# Reading a minibinder's interface with the topoisomerase 1 Toprim domain

A phenylalanine sits on a loop of our target, the Toprim domain of DNA topoisomerase 1 from Streptomyces coelicolor, and two helices of a 93-residue minibinder gather around it. Every complex here is modeled, so structures and binding outcomes alike are predictions rather than measurements.

Target sequence: RRLVIVESPAKAKTIKGYLGPGYVVEASVGHIRDLPSGAAEVPEKYTGEVRRLGVDVEHDFQPIYVVNADKKSQVKKLKDLLKESDELFLATDEDREGEAIAWHLQEVLKPKIPVKRMVFHEIT

Starting binder: QGPNEFFRIYRKVSKEVLKEAKEYYGDDPELAKKYKDAVDAMGVAIVRKHPYSMGADYKSLRLEGDKIVLKYSYNGKDYTATVDILTQEVIIQ

That phenylalanine is target F61, contacted by binder F7, Y10, R11 and V44. Farther along, a binder loop sets Y52 against target H31, A100, I101 and H104. Each variant is compared with the parent sequence, meaning the best design so far.

## G to L at position 55

As a result of G to L at position 55, predicted affinity holds. This binder loop residue trades a backbone hydrogen bond to target R96 for packing against target E97, perhaps an even exchange. The glycine stays.

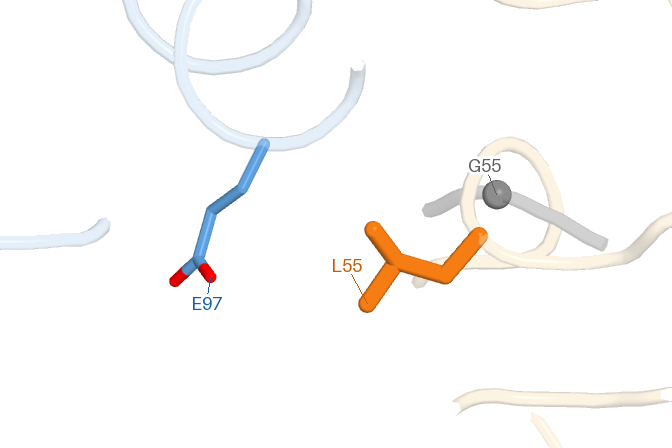
G to L at position 55 beside target E97, with the old residue gray, the new orange and the target blue. Throughout, dashed lines are the polar contacts of just the one model drawn; a bond that most other predictions lack is treated as absent in the text.

## Q to V at position 1, D to I at position 40

Were the binder to take on Q to V at position 1 and D to I at position 40, the predicted result would be weaker binding. The previously unengaged N-terminus reaches target Q62, P63, Y65 and W103, while position 40 keeps target V57 and sheds a charge near target E58. Binder R11, however, loses its hold on target V57 and F61, which may outweigh those gains. Neither mutation is kept.

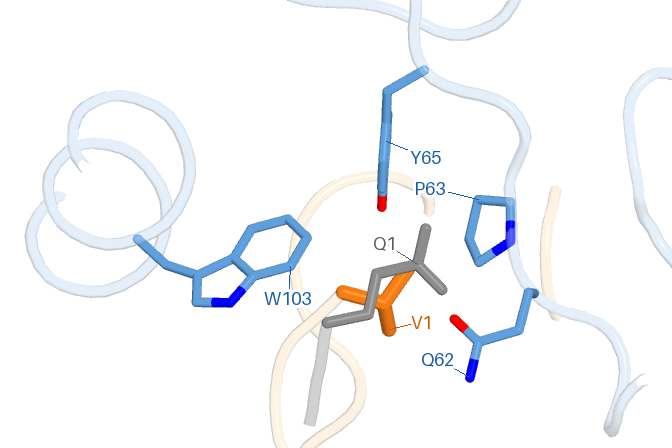
Q to V at position 1, with target Q62, P63, Y65 and W103.

## G to A at position 55, A to L at position 56

G to A at position 55 with A to L at position 56 is worth a look, because the pair improves predicted binding. Binder A55 rests against target R96 in place of the glycine's hydrogen bond, while position 56, on the first strand, still only grazes it. Binder Y52 and S53 pick up target Y65. This variant cannot divide the credit, and both mutations enter the parent sequence.

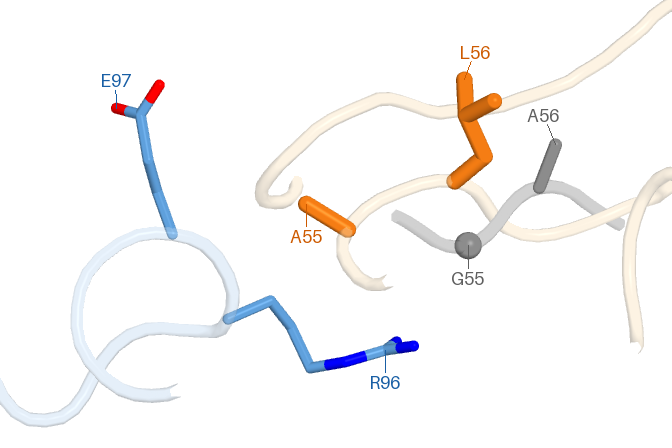
G to A at position 55 and A to L at position 56, with target R96 and E97.

## V to F at position 47, M to S at position 54

V to F at position 47 with M to S at position 54 leaves a far weaker predicted binder, with no reliable docking. Binder V47 had nestled among target L35, V55 and P63, and binder M54 had covered target A100 and W103. Crowding at the first site, lost packing at the second, or both could be responsible.

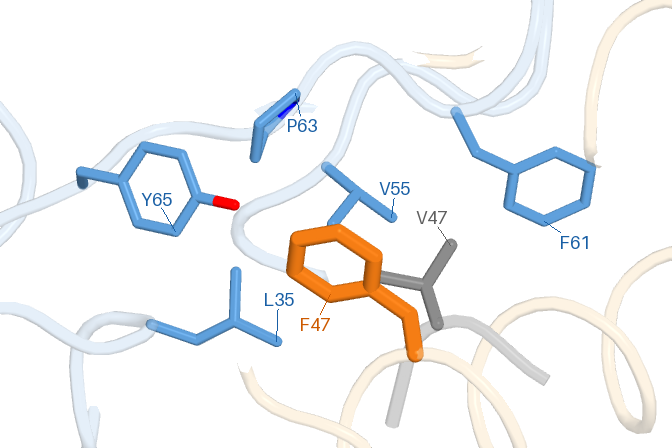
V to F at position 47, with target L35, V55, F61, P63 and Y65.

## R to K at position 8

Here's my read on R to K at position 8: probably no real difference in predicted affinity. On the first helix, lysine leans against target D60, which arginine only brushed. The positive charge is conserved, which may explain the tie. Arginine stays.

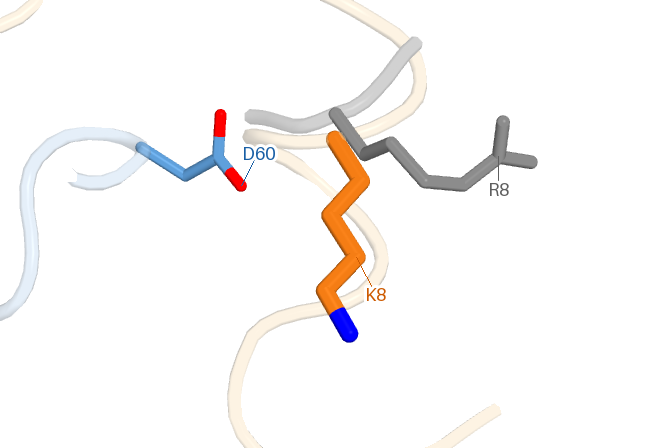
R to K at position 8, with target D60.

## Q to D at position 1

Modeled binding after Q to D at position 1 is on par with that of the parent sequence. Contact with target W103 fades, while the backbone of binder G2 gains a hydrogen bond to target Q62. These terminal contacts seem to count for little, and glutamine remains.

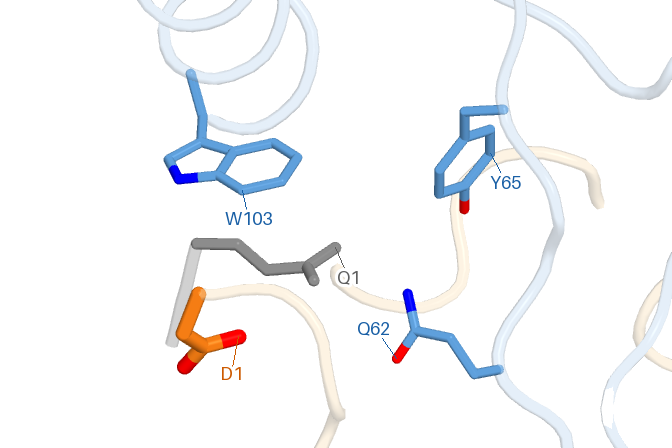
Q to D at position 1, with target Q62, Y65 and W103.

## L to A at position 56

As a result of L to A at position 56, predicted affinity decreases. This reversion isolates the leucine, which earns its place although both residues merely skim target R96. Without it, binder Y52 loses target Y65 and a hydrogen bond to the target R33 backbone, so I suspect leucine helps position the preceding loop.

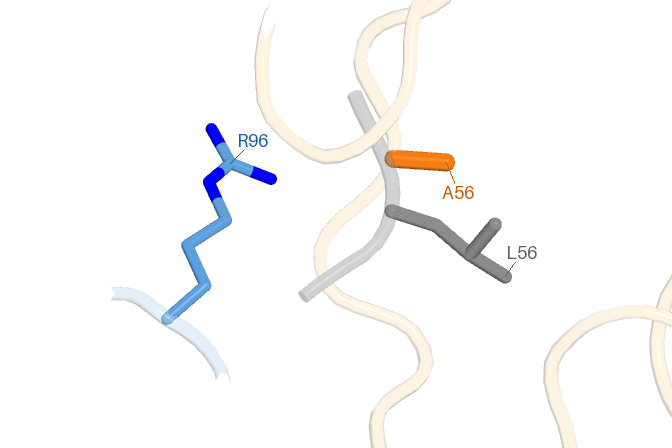
L to A at position 56, with target R96.

## V to I at position 44, N to Y at position 75

Were the binder to adopt V to I at position 44 and N to Y at position 75, we would expect weaker binding. Position 44, on the second helix, keeps target F61 but swaps target L53 for V57. Tyrosine lies against target R96 and E97, forfeiting asparagine's hydrogen bonds to target D95 and the backbone of R96 and E97. That loss is a plausible cause, though neither mutation is tested alone.

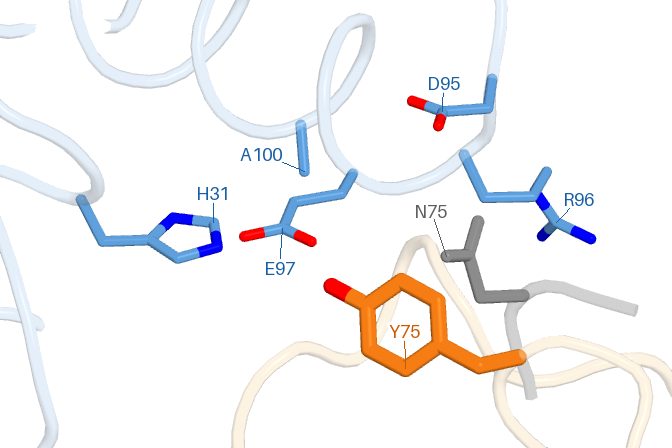
N to Y at position 75, with target H31, D95, R96, E97 and A100.

## E to D at position 5

E to D at position 5 is worth a look, because it slightly improves predicted binding. Neither residue on this first-helix site touches the target consistently, and binder Q1 loses target W103, so the contacts don't explain the gain. The mutation joins the parent sequence.

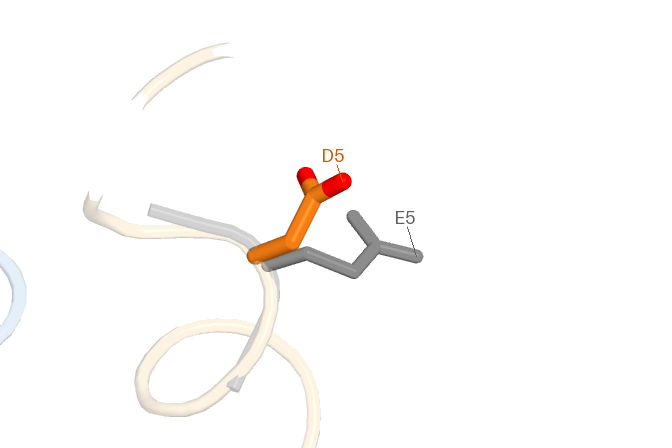
E to D at position 5, with no target residue close enough to draw.

## Y to K at position 24

Y to K at position 24 leaves an about equally good binder in the model. Neither side chain engages the target from this first-helix position. Binder P51 shifts from target D34, L35 and Y65 to H31 at no apparent cost. Tyrosine is retained.

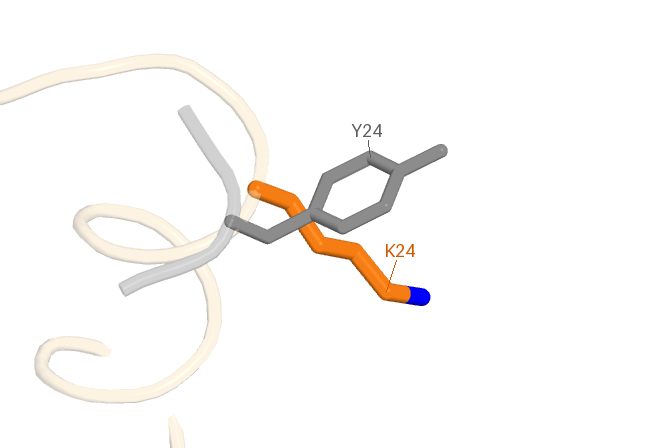
Y to K at position 24, with no target residue nearby.

## V to W at position 47

My read on V to W at position 47: probably a large loss in predicted affinity. No dependable bound arrangement emerges, this time from a single mutation. Since the phenylalanine variant also failed to dock, I infer that the hydrophobic niche formed by target L35, V55 and P63 fits valine but has no room for an aromatic ring.

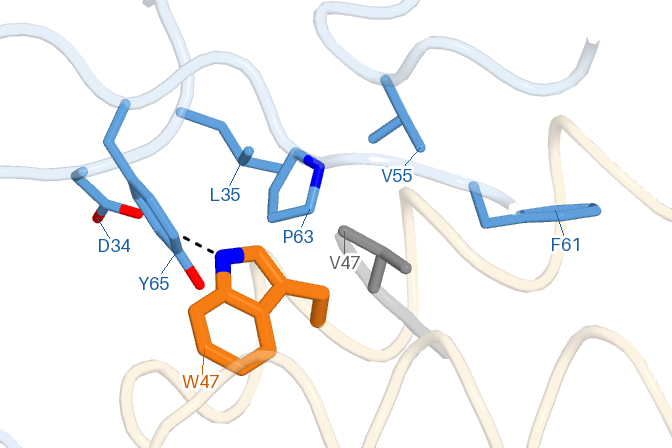
V to W at position 47, with target D34, L35, V55, F61, P63 and Y65.

## N to K at position 4, A to L at position 55

After N to K at position 4 and A to L at position 55, computed binding roughly matches that of the parent sequence. Position 4 makes no lasting contact either way. Leucine extends the packing from target R96 to E97 and A100, but binder Y52 loses target R33 and I101, possibly cancelling the benefit. Neither mutation is carried forward.

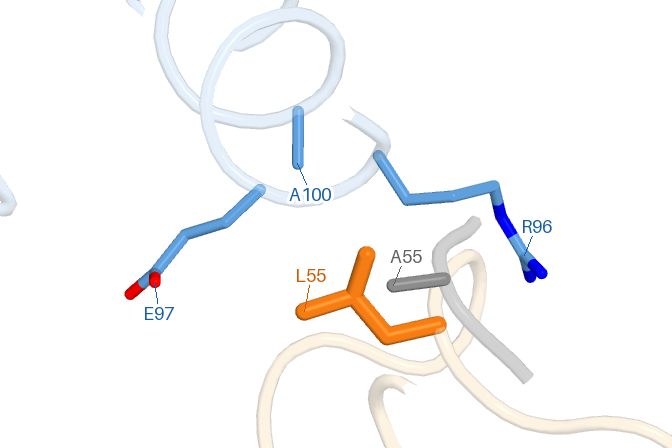
A to L at position 55, with target R96, E97 and A100.

## E to Q at position 20

As a result of E to Q at position 20, predicted affinity slips slightly. This first-helix position has no stable target contact before or after. Binder V44 loses target L53, but the link to the mutation is unclear.

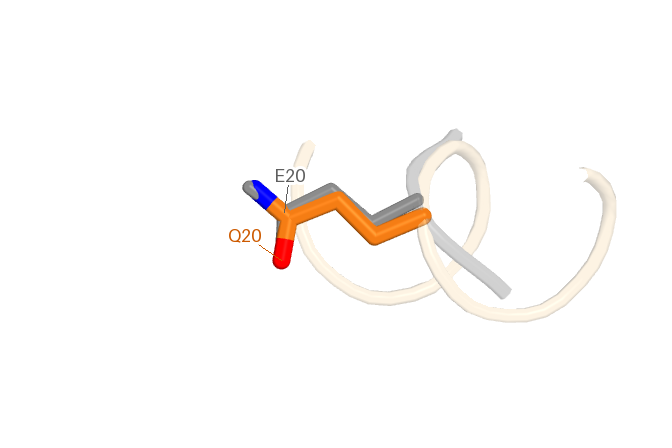
E to Q at position 20, with no target residue in range.

## Y to S at position 74

Were the binder to take on Y to S at position 74, the result would be a large loss of predicted binding. From the second strand, tyrosine both lies against target E97 and hydrogen-bonds to it. Serine does neither, presumably because its hydroxyl cannot reach that far.

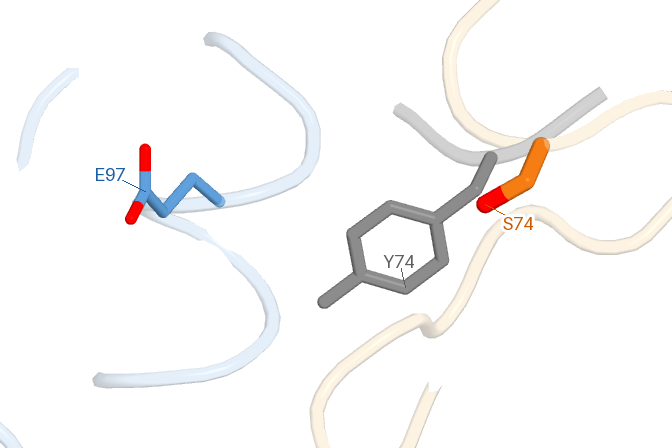
Y to S at position 74, with target E97.

## R to K at position 11

R to K at position 11 is worth a look, because it severely impairs predicted binding. Lysine still contacts target F61 from the first helix, but forms a salt bridge with target D60 instead of arginine's hydrogen bond to the target V57 backbone. Charge alone seems insufficient here, and the reach and geometry of the guanidinium group probably matter.

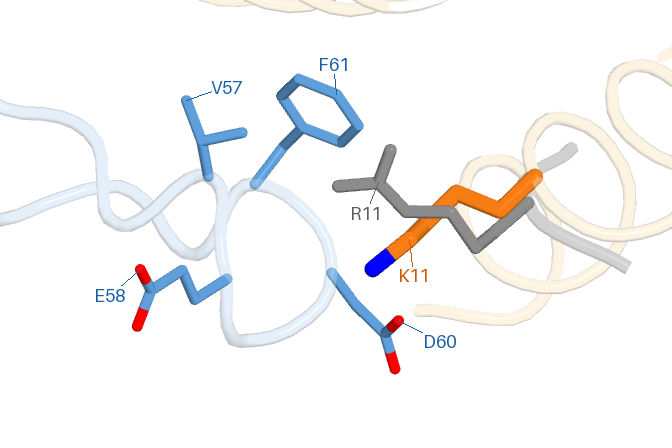
R to K at position 11, with target V57, E58, D60 and F61.

## S to T at position 53

S to T at position 53 leaves the design a stronger predicted binder. Both residues only graze target P63 and Y65, so the contacts offer no explanation. Threonine's branched side chain might steady the loop between binder Y52 and M54. It becomes part of the parent sequence.

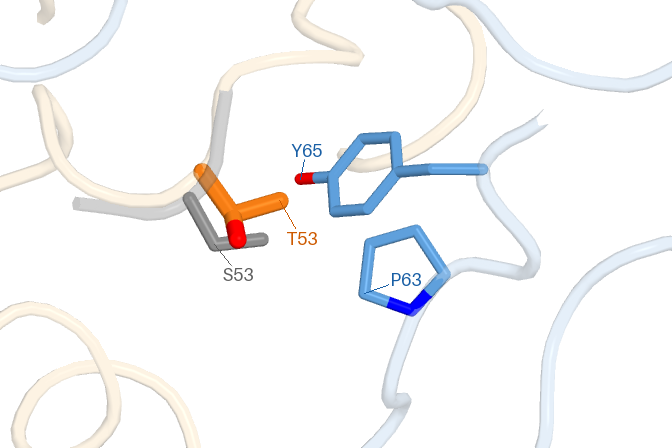
S to T at position 53, with target P63 and Y65.

## N to K at position 75

Here's my read on N to K at position 75: probably a loss in modeled affinity. Lysine gains a salt bridge to target E97 but gives up this loop residue's hydrogen bonds to target D95 and the adjoining backbone. Binder M54 and Y74 lose hydrogen bonds too. As with tyrosine, a larger residue seems a poor substitute for asparagine's compact amide.

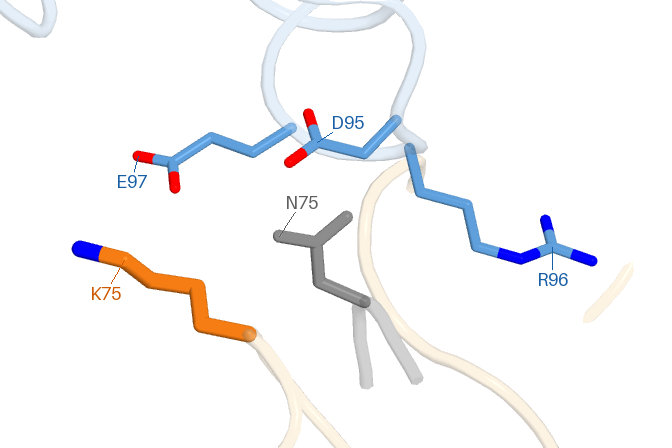
N to K at position 75, with target D95, R96 and E97.

## Y to L at position 52

Predicted binding after Y to L at position 52 is level with that of the parent sequence. Leucine keeps target H31, A100 and I101 and adds E97, while losing target Y65, H104 and the hydrogen bonds to the I32 and R33 backbone. Hydrophobic filling may be the main job here, or new hydrogen bonding from binder T53 to target Y65 may compensate. Tyrosine stays.

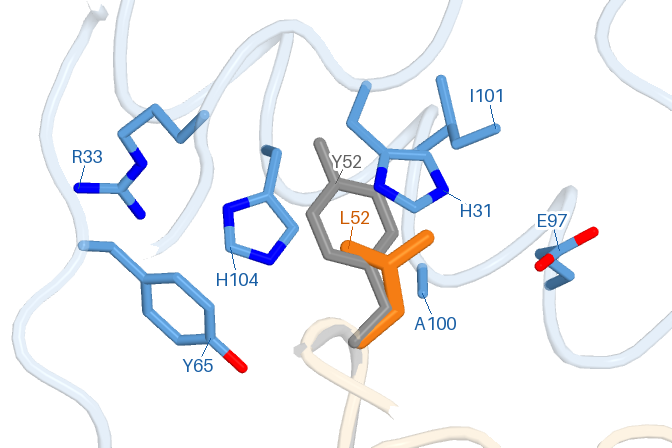
Y to L at position 52, with target H31, R33, Y65, E97, A100, I101 and H104.

## The resulting design and what the target wants

The best design carries E to D at position 5, S to T at position 53, G to A at position 55 and A to L at position 56. It is predicted to bind far better than the start, with a confidently modeled interface.

Final binder: QGPNDFFRIYRKVSKEVLKEAKEYYGDDPELAKKYKDAVDAMGVAIVRKHPYTMALDYKSLRLEGDKIVLKYSYNGKDYTATVDILTQEVIIQ

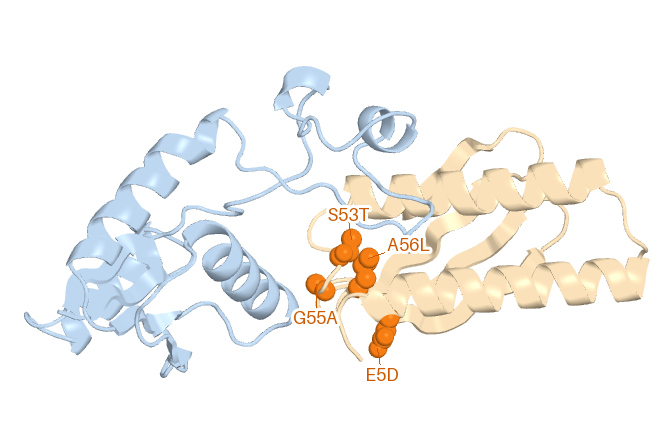
The final complex, with the target pale blue, the binder pale orange and the mutated side chains as orange spheres.

Around target F61, the predictions favor a binder that offers aromatic F7 and Y10, hydrophobic V44, and an arginine at position 11 that reaches the target V57 backbone. Next door, binder position 47 is best kept small and hydrophobic. Along target D95 to E97, they favor the hydrogen bonds of binder Y74 and N75.

In the binder loop between these patches, tyrosine or leucine serves at position 52, alongside T53, M54 and A55, with L56 just beyond. Extra bulk at position 55 brings no evident gain, whereas T53 and L56 help with hardly any target contact, perhaps by shaping the loop. The binder changes to avoid are an aromatic ring at position 47, serine at position 74, and lysine at position 11 or 75, where a new salt bridge comes with lost hydrogen bonds and weaker predicted binding.